The starting design is an 80-residue minibinder, and its target is a DUF6883 domain-containing protein from Candidatus Nitrospira nitrosa. Every structure and binding effect described here is computed, not measured.

Target sequence: MKLPAETVISVEKLVRYLLVPQLRWDKSSFLRQAGYELNNAVHHLRDLREQILPLDVALLERNQFGQYYEIRGALTGPNGNILSVRTIWMTEHLSGITKFITLIPDSRRAL

Starting binder: MIFSKEEAFDIYNEFFEEVRERYPDVSELAYYGIQNLFFDLLEDKDSFSKERLRRIFRKLSSVFPDDEALQELAERLLNQ

The predicted pose of the binder on its target:
């Protein structure tokens, strides 16, 4: 099973959350290993859409917000380094829109 | 007082660190859904009044059974 090609990936979430250093649950240092920074957030969005979104999903739980999905995969960044990622997606119950939620390092996959 | 989006996220992170201690049985996926709701309630704005953030945190608190205690927590964090 695959997610829709028109799945929403918010550039705002990339610039405001994933690529910004944070005290806790910081994603930016992991993403920087592959060359992702604030100044190339559009490249990050394109890489998620082209490299991760087309992969097969694993069905996760459903809750009050929507149906969740996981895509595990390899994300090759602008510097050529490869990150092993778990990406989380959700189809909202109210809107029916499928959205990118977050990504997490996937330490279980060797690349 | 006016909060930046970065400050709003810092307050959100502190808020949910304490919420996780109070509700340890809530799944990680539920917390991701709450984060998505937080992003939606921020809209495309770059700055927020204290009253706007109070309303946002009231909506986030309403997901939980003991929302009055969580609203008091949010109020303390907004007044730091």
């Amino acid at each position: 099973m695959k997610l829709p090609a028109e799945t929403v990936i918010s550039v705002e979430k990339l610039v405001r959350y994933l690529l910004v250093p944070q005290l806790r649950w910081d994603k930016s240092s992991f993403l920087r290993q592959a060359g992702y920074e604030l100044n190339n957030a559009v490249h990050h969005l394109r890489d998620l859409r082209e490299q991760i979104l087309p992969l097969d999903v694993a069905l996760l739980e459903r809750n009050q917000f929507g149906q969740y999905y996981e895509i595990r995969g390899a994300l090759t960044g602008p510097n050529g380094n490869i990150l092993s990622v778990r990406t989380i997606w959700m189809t909202e119950h109210l809107s029916g829109i499928t959205k990118f939620i977050t990504l997490i390092p996937d330490s279980r996959r060797a690349l | 007082m006016i909060f930046s989006k970065e400050e709003a996220f810092d307050i959100y992170n502190e808020f949910f660190e304490e919420v996780r201690e109070r509700y340890p049985d809530v799944s990680e996926l539920a917390y991701y859904g709450i984060q998505n709701l937080f992003f939606d309630l921020l809209e495309d704005k770059d700055s927020f009044s204290k009253e706007r953030l109070r309303r946002i945190f009231r909506k986030l608190s309403s997901v939980f059974p003991d929302d009055e205690a969580l609203q008091e927590l949010a109020e303390r964090l907004l007044n730091q």

The binder's second helix makes most of the interface. Its L29 lies against target L60, E61 and Y68, its Y32 covers target I88, I101, T102 and I104, and its F39 rests on target K13 and Y17. Helix 1 adds salt bridges, from binder K5, E6 and E17 to target E12, R16 and R24 respectively, while V63 in helix 3 leans on target F65. Each design is built on the running best, initially this one.

## Design 1: E6->D/L29->Y

Binder E6 pairs with target R16, and binder L29 sits against target L60, E61 and Y68. Shortening the acid and making the leucine aromatic is expected to enhance affinity, so both substitutions are carried forward.

D6 keeps the salt bridge. Y29 keeps the leucine's contacts and adds a backbone hydrogen bond with target N63, while binder Y32 and F39 gain contact with target Y68 and R16 respectively. Helix 2 may be seating more snugly, though neither substitution is tested alone.

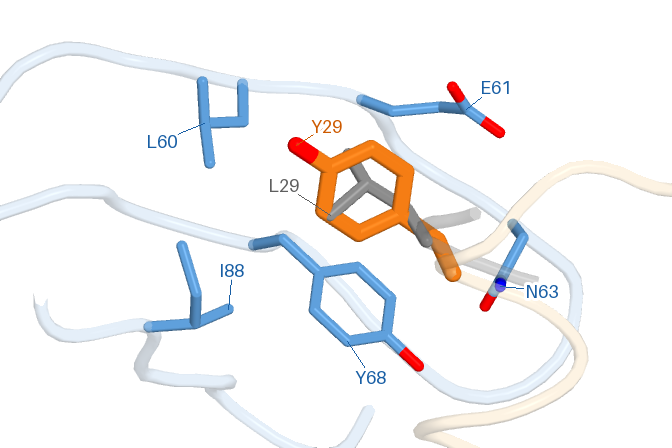
L29->Y beside target L60, E61, N63 and Y68, with the old side chain gray, the new one orange and target residues blue. These views use one predicted model apiece and draw its polar contacts as dashes; the text counts only contacts that most of the models share.

## Design 2: R20->P/Q35->L/F39->Y/D40->E

Binder R20 touches target W25, Q35 touches target Y17, and F39 lies across target E12, K13 and R16. Binder D40 pairs with target K99, close to the target's like-charged E92. This design is predicted to bind much more weakly, and no reliable placement emerges. Proline lacks the backbone NH that a helix uses, so it is one suspect among the four.

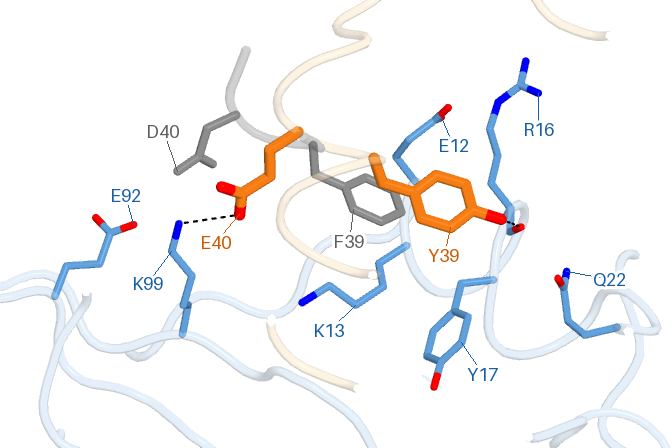
F39->Y/D40->E near target E12, K13, R16, E92 and K99.

## Design 3: N13->S/Q35->Y

Binder N13 only grazes target Q22, while binder Q35 rests on target Y17. The pair is expected to reduce affinity.

S13 has no lasting contact, and Y35 reaches target K13 as well as Y17. Other contacts appear, but binder F39 loses target R16, and binder R20 comes near the like-charged target R24. These shifts may cost more than the added contacts return.

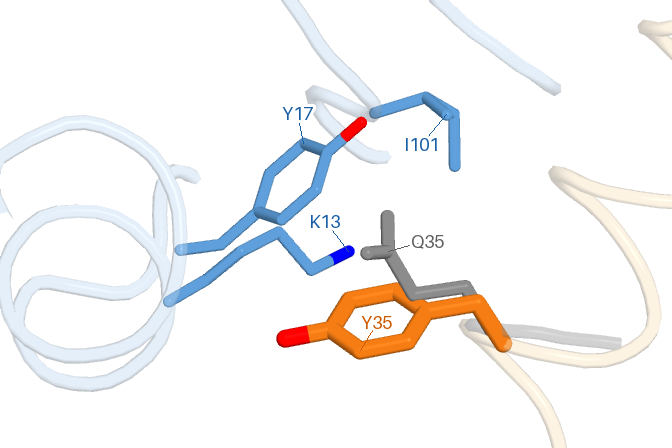
Q35->Y with target K13, Y17 and I101.

## Design 4: S27->E/G33->R

Binder S27, in the loop before helix 2, hydrogen bonds to target E61, and binder G33 makes a backbone hydrogen bond with target Y68. Replacing both is predicted to be severely damaging, leaving the binding mode uncertain. Glutamate could repel target E61, and arginine may not fit where glycine lets the helix approach closely.

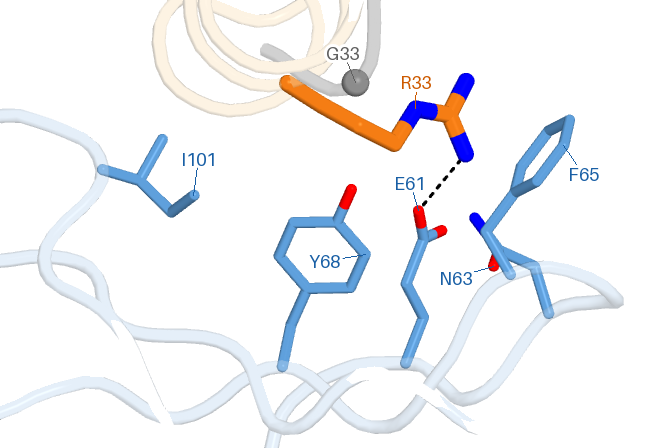
G33->R among target E61, N63, F65 and Y68.

## Design 5: G33->I/D40->Y

Here a branched side chain replaces binder G33, next to target Y68, and a ring replaces binder D40, the partner of target K99. Predicted binding is far weaker, with no dependable structure for the complex. Crowding at position 33 and loss of the salt bridge are both plausible causes.

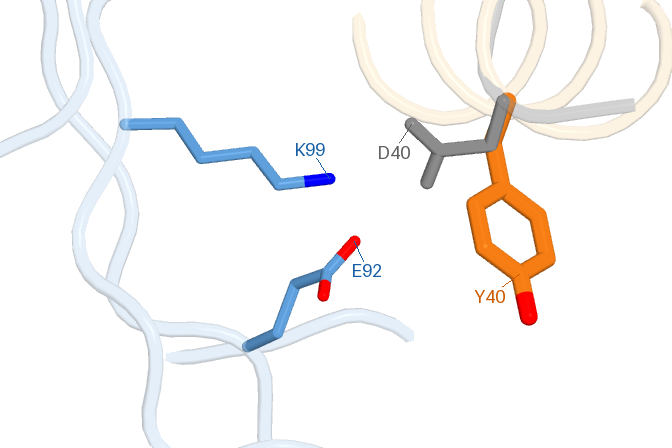
D40->Y, overlaid on the earlier design's pose, beside target E92 and K99.

## Design 6: F9->A/Y32->W

Binder F9 leans on target R16, and binder Y32 covers target Y68, I88, I101 and T102. These substitutions are predicted to be tolerated, with essentially no change, and the running best stays.

A9 still touches target R16. W32 keeps the tyrosine's contacts and extends to target I104, while binder S27 loses its hydrogen bond. This largely hydrophobic patch apparently has room for a bigger ring, although opposing effects could be cancelling.

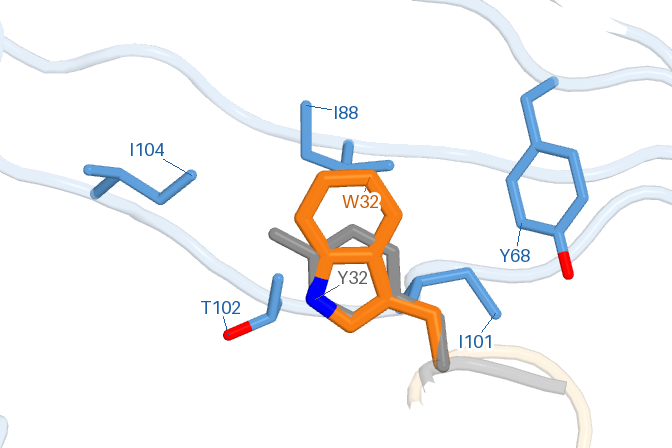
Y32->W against target Y68, I88, I101, T102 and I104.

## Design 7: F9->M/Y32->Q/N36->D

The same two binder positions change along with N36, which touches target M90 and I101 and hydrogen bonds to target E92. A large loss of affinity is expected, and the binder cannot be placed with confidence. Glutamine probably covers the hydrophobic patch poorly, and aspartate would put a negative charge beside target E92.

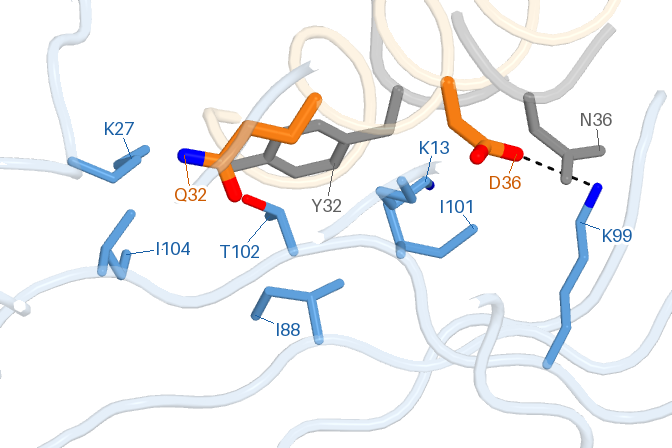
Y32->Q/N36->D near target I88, K99, I101 and T102.

## Design 8: N13->F/E21->D

Both residues sit on binder helix 1, where N13 brushes target Q22 and E21 only just reaches target R24. The result is predicted to bind more tightly and becomes the running best.

F13 lies against target Y17 and Q22, and D21 forms a salt bridge with target R24. Two marginal contacts become substantial ones, and either the aromatic packing or the charge pair could account for the gain.

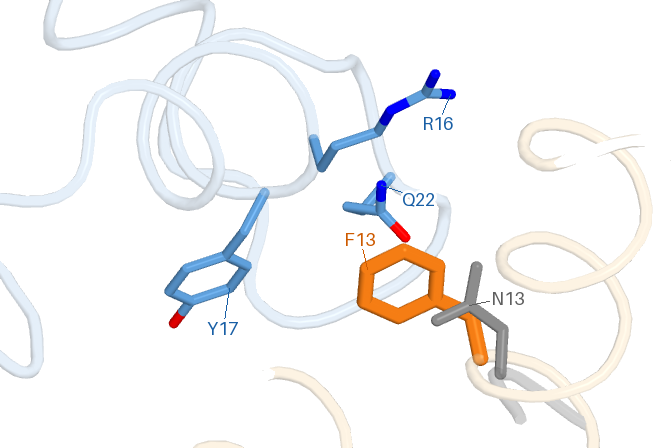
N13->F beside target R16, Y17 and Q22.

## Design 9: Y32->F/F39->V

Binder Y32, on the patch around target I101, loses its hydroxyl, and binder F39, on target E12, K13 and R16, shrinks to valine. This is predicted to be highly damaging, and no trustworthy pose results. Valine suits helices less well and would cover less of those target side chains' hydrocarbon stems, but the hydroxyl may matter too.

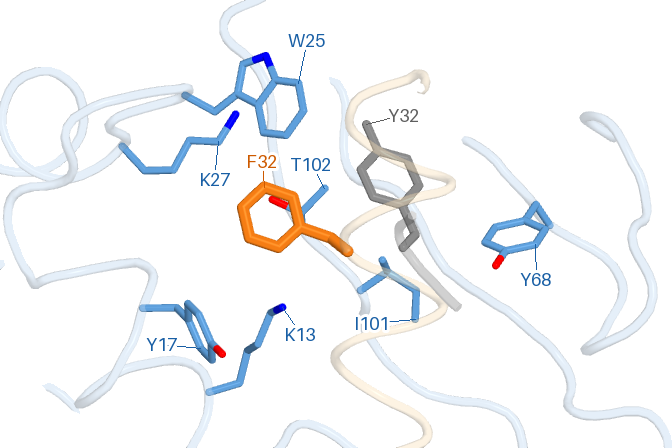
Y32->F with target Y17, W25, Y68, I101 and T102.

## Design 10: E17->K/G33->A

Binder E17 lies against target R24, and binder G33 adjoins target Y68. Reversing the charge and adding a methyl group is expected to reduce affinity sharply. Without a credible pose the cause stays open: lysine may repel target R24, or even alanine may be too large at position 33.

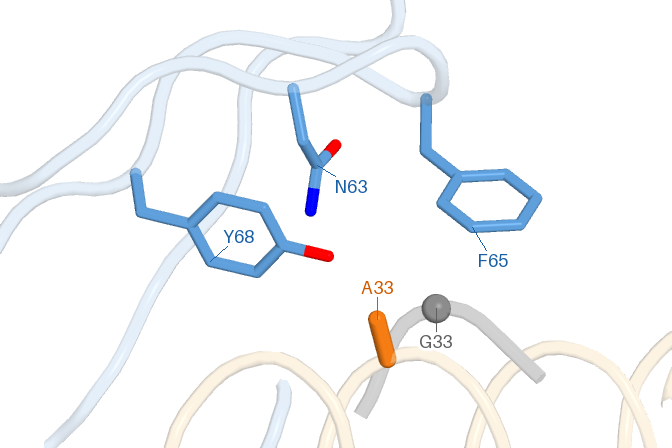
G33->A next to target N63, F65 and Y68.

## Design 11: Y29->R/D40->Y

Binder Y29 nestles against target L60, E61 and Y68, while binder D40 pairs with target K99. The design is predicted to bind far more weakly, and its orientation is unresolved. Arginine might in principle pair with target E61, but giving up both a ring and a salt bridge may loosen both ends of helix 2.

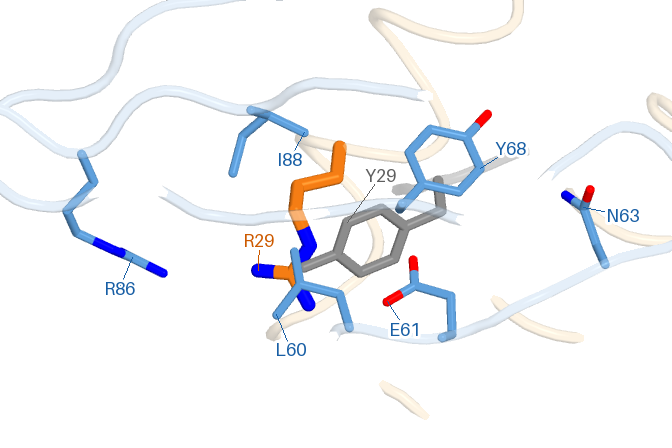
Y29->R among target L60, E61, N63, Y68 and R86.

## Design 12: E17->V/S27->E/Y32->Q/N36->F

Binder E17 touches target R24, and Y32 covers the patch around target I101. Binder S27 and N36 hydrogen bond to target E61 and E92 respectively. Changing all four is predicted to be very damaging, with no clear docking arrangement. S27->E and Y32->Q each appeared in an earlier large loss, which casts suspicion on them without isolating either.

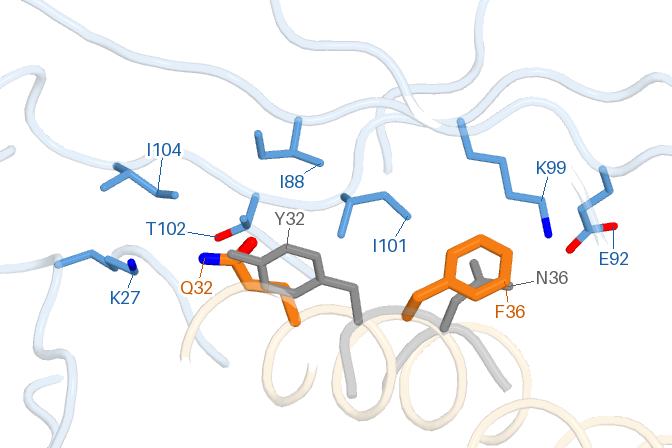
Y32->Q/N36->F near target I88, E92, K99 and I101.

## Design 13: F13->I/N36->L

Binder F13 contacts target Y17 and Q22, and binder N36 contacts target M90 and E92. With aliphatic residues at both, expected affinity falls steeply and the pose becomes uncertain. Leucine is close to asparagine in size but cannot replace its hydrogen bond, and isoleucine may match target Y17 less well than a flat ring does.

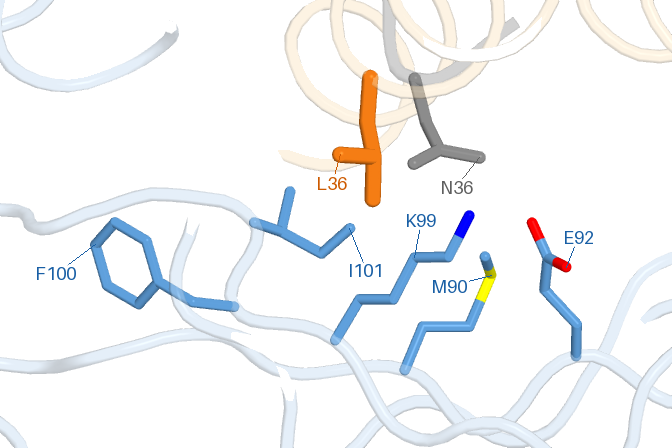
N36->L beside target M90, E92, K99 and I101.

## Design 14: A30->T/I34->V/Q35->E/F39->D

Along binder helix 2, A30 skims target N63 and F65, I34 rests on target F65, Q35 contacts target K13 and Y17, and F39 spans target E12, K13 and R16. The combination is predicted to bind much more weakly.

New polar contacts do form: E35 hydrogen bonds with target K13, Y17 and T102, and D39 makes salt bridges with target K13 and K99. However, T30 and V34 have no stable contact, binder Y32 loses target I101, and binder S27 loses target E61. Charged groups pay to shed water, so the new pairs probably fail to make up for the lost packing.

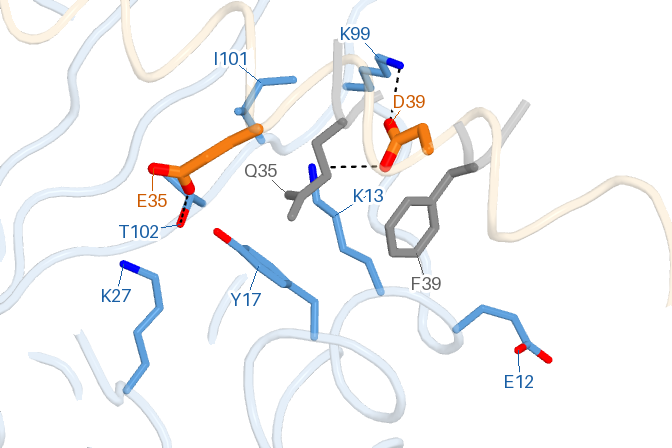
Q35->E/F39->D with target K13, Y17, K99 and T102.

## Design 15: Y29->L/F39->Q

Binder Y29, beside target L60 and Y68, reverts to leucine, and binder F39, on the target helix bearing K13 and R16, turns polar. This is expected to reduce affinity greatly, and no convincing complex is found. Leucine was compatible with docking in the starting design, so F39->Q seems the likelier cause, though the reversion may contribute.

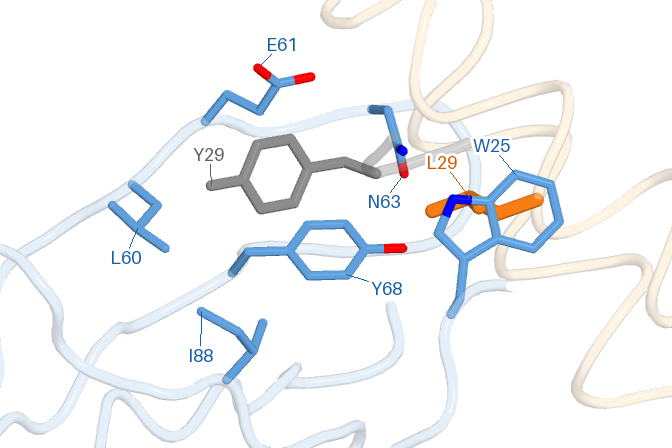
Y29->L, superimposed on the earlier design's pose, near target L60, E61, N63 and Y68.

## Design 16: F13->W/Y32->I/F39->Y

Three binder aromatics change: F13 by target Y17, Y32 by target I101, and F39 by target K13. The prediction is much weaker binding, with no settled pose. Isoleucine may not span the patch as tyrosine and tryptophan do, and F39->Y features in a second large loss, but the effects cannot be separated.

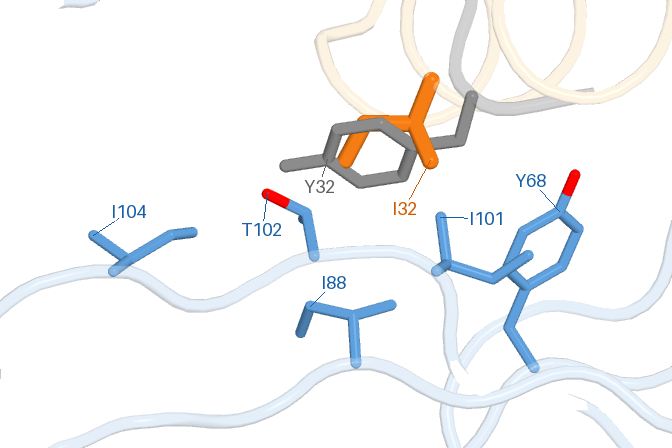
Y32->I against target Y68, I88, I101, T102 and I104.

## Design 17: E28->P/A30->L/I34->A/S61->A

Binder E28 and S61 make no persistent target contact, A30 skims target N63 and F65, and I34 rests on target F65. Together these substitutions are predicted to be advantageous, and all four join the running best.

L30 lightly touches target N63, Q64 and F65, A34 only grazes target F65, and binder Q35 loses its hydrogen bond to target K13. P28 and A61 stay off the interface. The contacts do not explain the gain. Proline near the start of helix 2 and alanine within helix 3 might stabilize the binder itself.

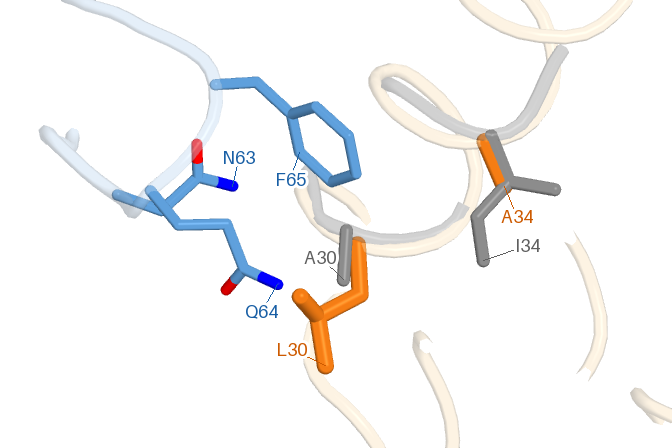
A30->L/I34->A beside target N63, Q64 and F65.

## Design 18: S27->A/Y29->H/L30->R/A34->L

Binder S27 hydrogen bonds to target E61, Y29 sits against target L60, E61 and Y68, and L30 and A34 lightly touch target F65. Heavy damage to binding is predicted, and the binder's position is ill defined. Losing the serine hydroxyl and shrinking the ring may unseat this end of helix 2, though the two bulkier residues could also interfere.

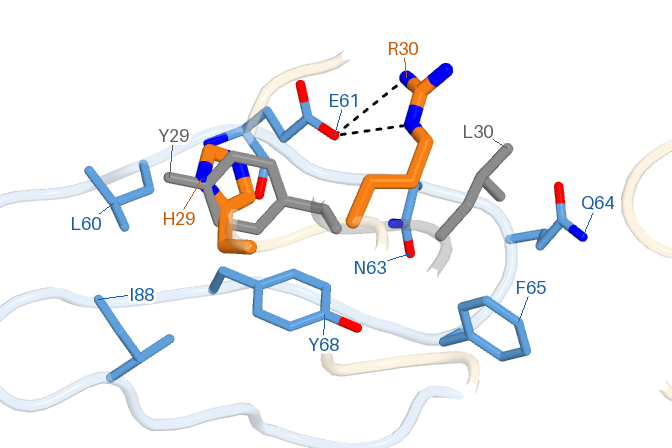
Y29->H/L30->R near target L60, E61, N63, F65 and Y68.

## Design 19: Y12->H/E17->D/D46->E

Binder Y12 and D46 have no stable target contact in the running best, while E17 lies against target R24 and forms a salt bridge with it. This design is predicted to bind more tightly, and its substitutions are kept.

H12 and E46 remain out of contact, D17 touches target R24 without the salt bridge, and binder Y32 loses target Y68. Nothing in these contacts accounts for the improvement.

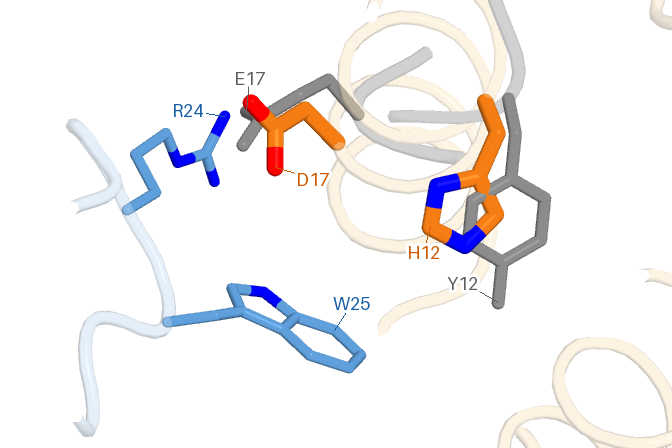
E17->D/Y12->H with target R24 and W25.

## What the target wants from a binder

Design 19 is the overall best and is predicted to bind far more tightly than the start. It combines the substitutions of designs 1, 8, 17 and 19.

Final binder: MIFSKDEAFDIHFEFFDEVRDRYPDVSPYLYYGAQNLFFDLLEDKESFSKERLRRIFRKLASVFPDDEALQELAERLLNQ

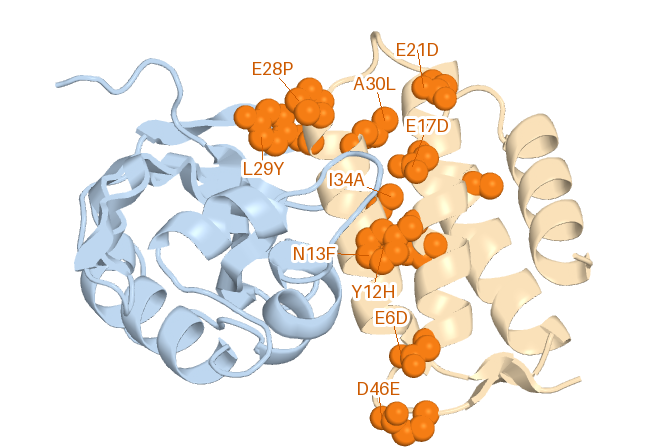
The whole final complex, with the target pale blue, the binder pale orange and side chains that differ from the start as orange spheres.

The predictions favor a closely seated helix 2 with three aromatic anchors. These are tyrosine at binder 29 against target L60, E61 and Y68, tyrosine or possibly tryptophan at binder 32 over target I88, I101 and T102, and phenylalanine at binder 39 across target E12, K13 and R16. Around them, they favor keeping binder S27 for target E61, G33 beside target Y68, N36 against target I101, and D40 for target K99.

On helix 1, they favor phenylalanine at position 13, which ends up against target Y17, V20 and Q22, flanked by complementary charges: binder K5 for target E12, D6 for target R16, and acids at 17 and 21 near target R24.

They disfavor designs that add a side chain at binder 33, remove the ring at 29, 32 or 39, replace S27, N36 or D40, or trade packing for extra charge pairs. Because every design changes several residues at once, these preferences are patterns across combinations, and no single substitution's effect is established.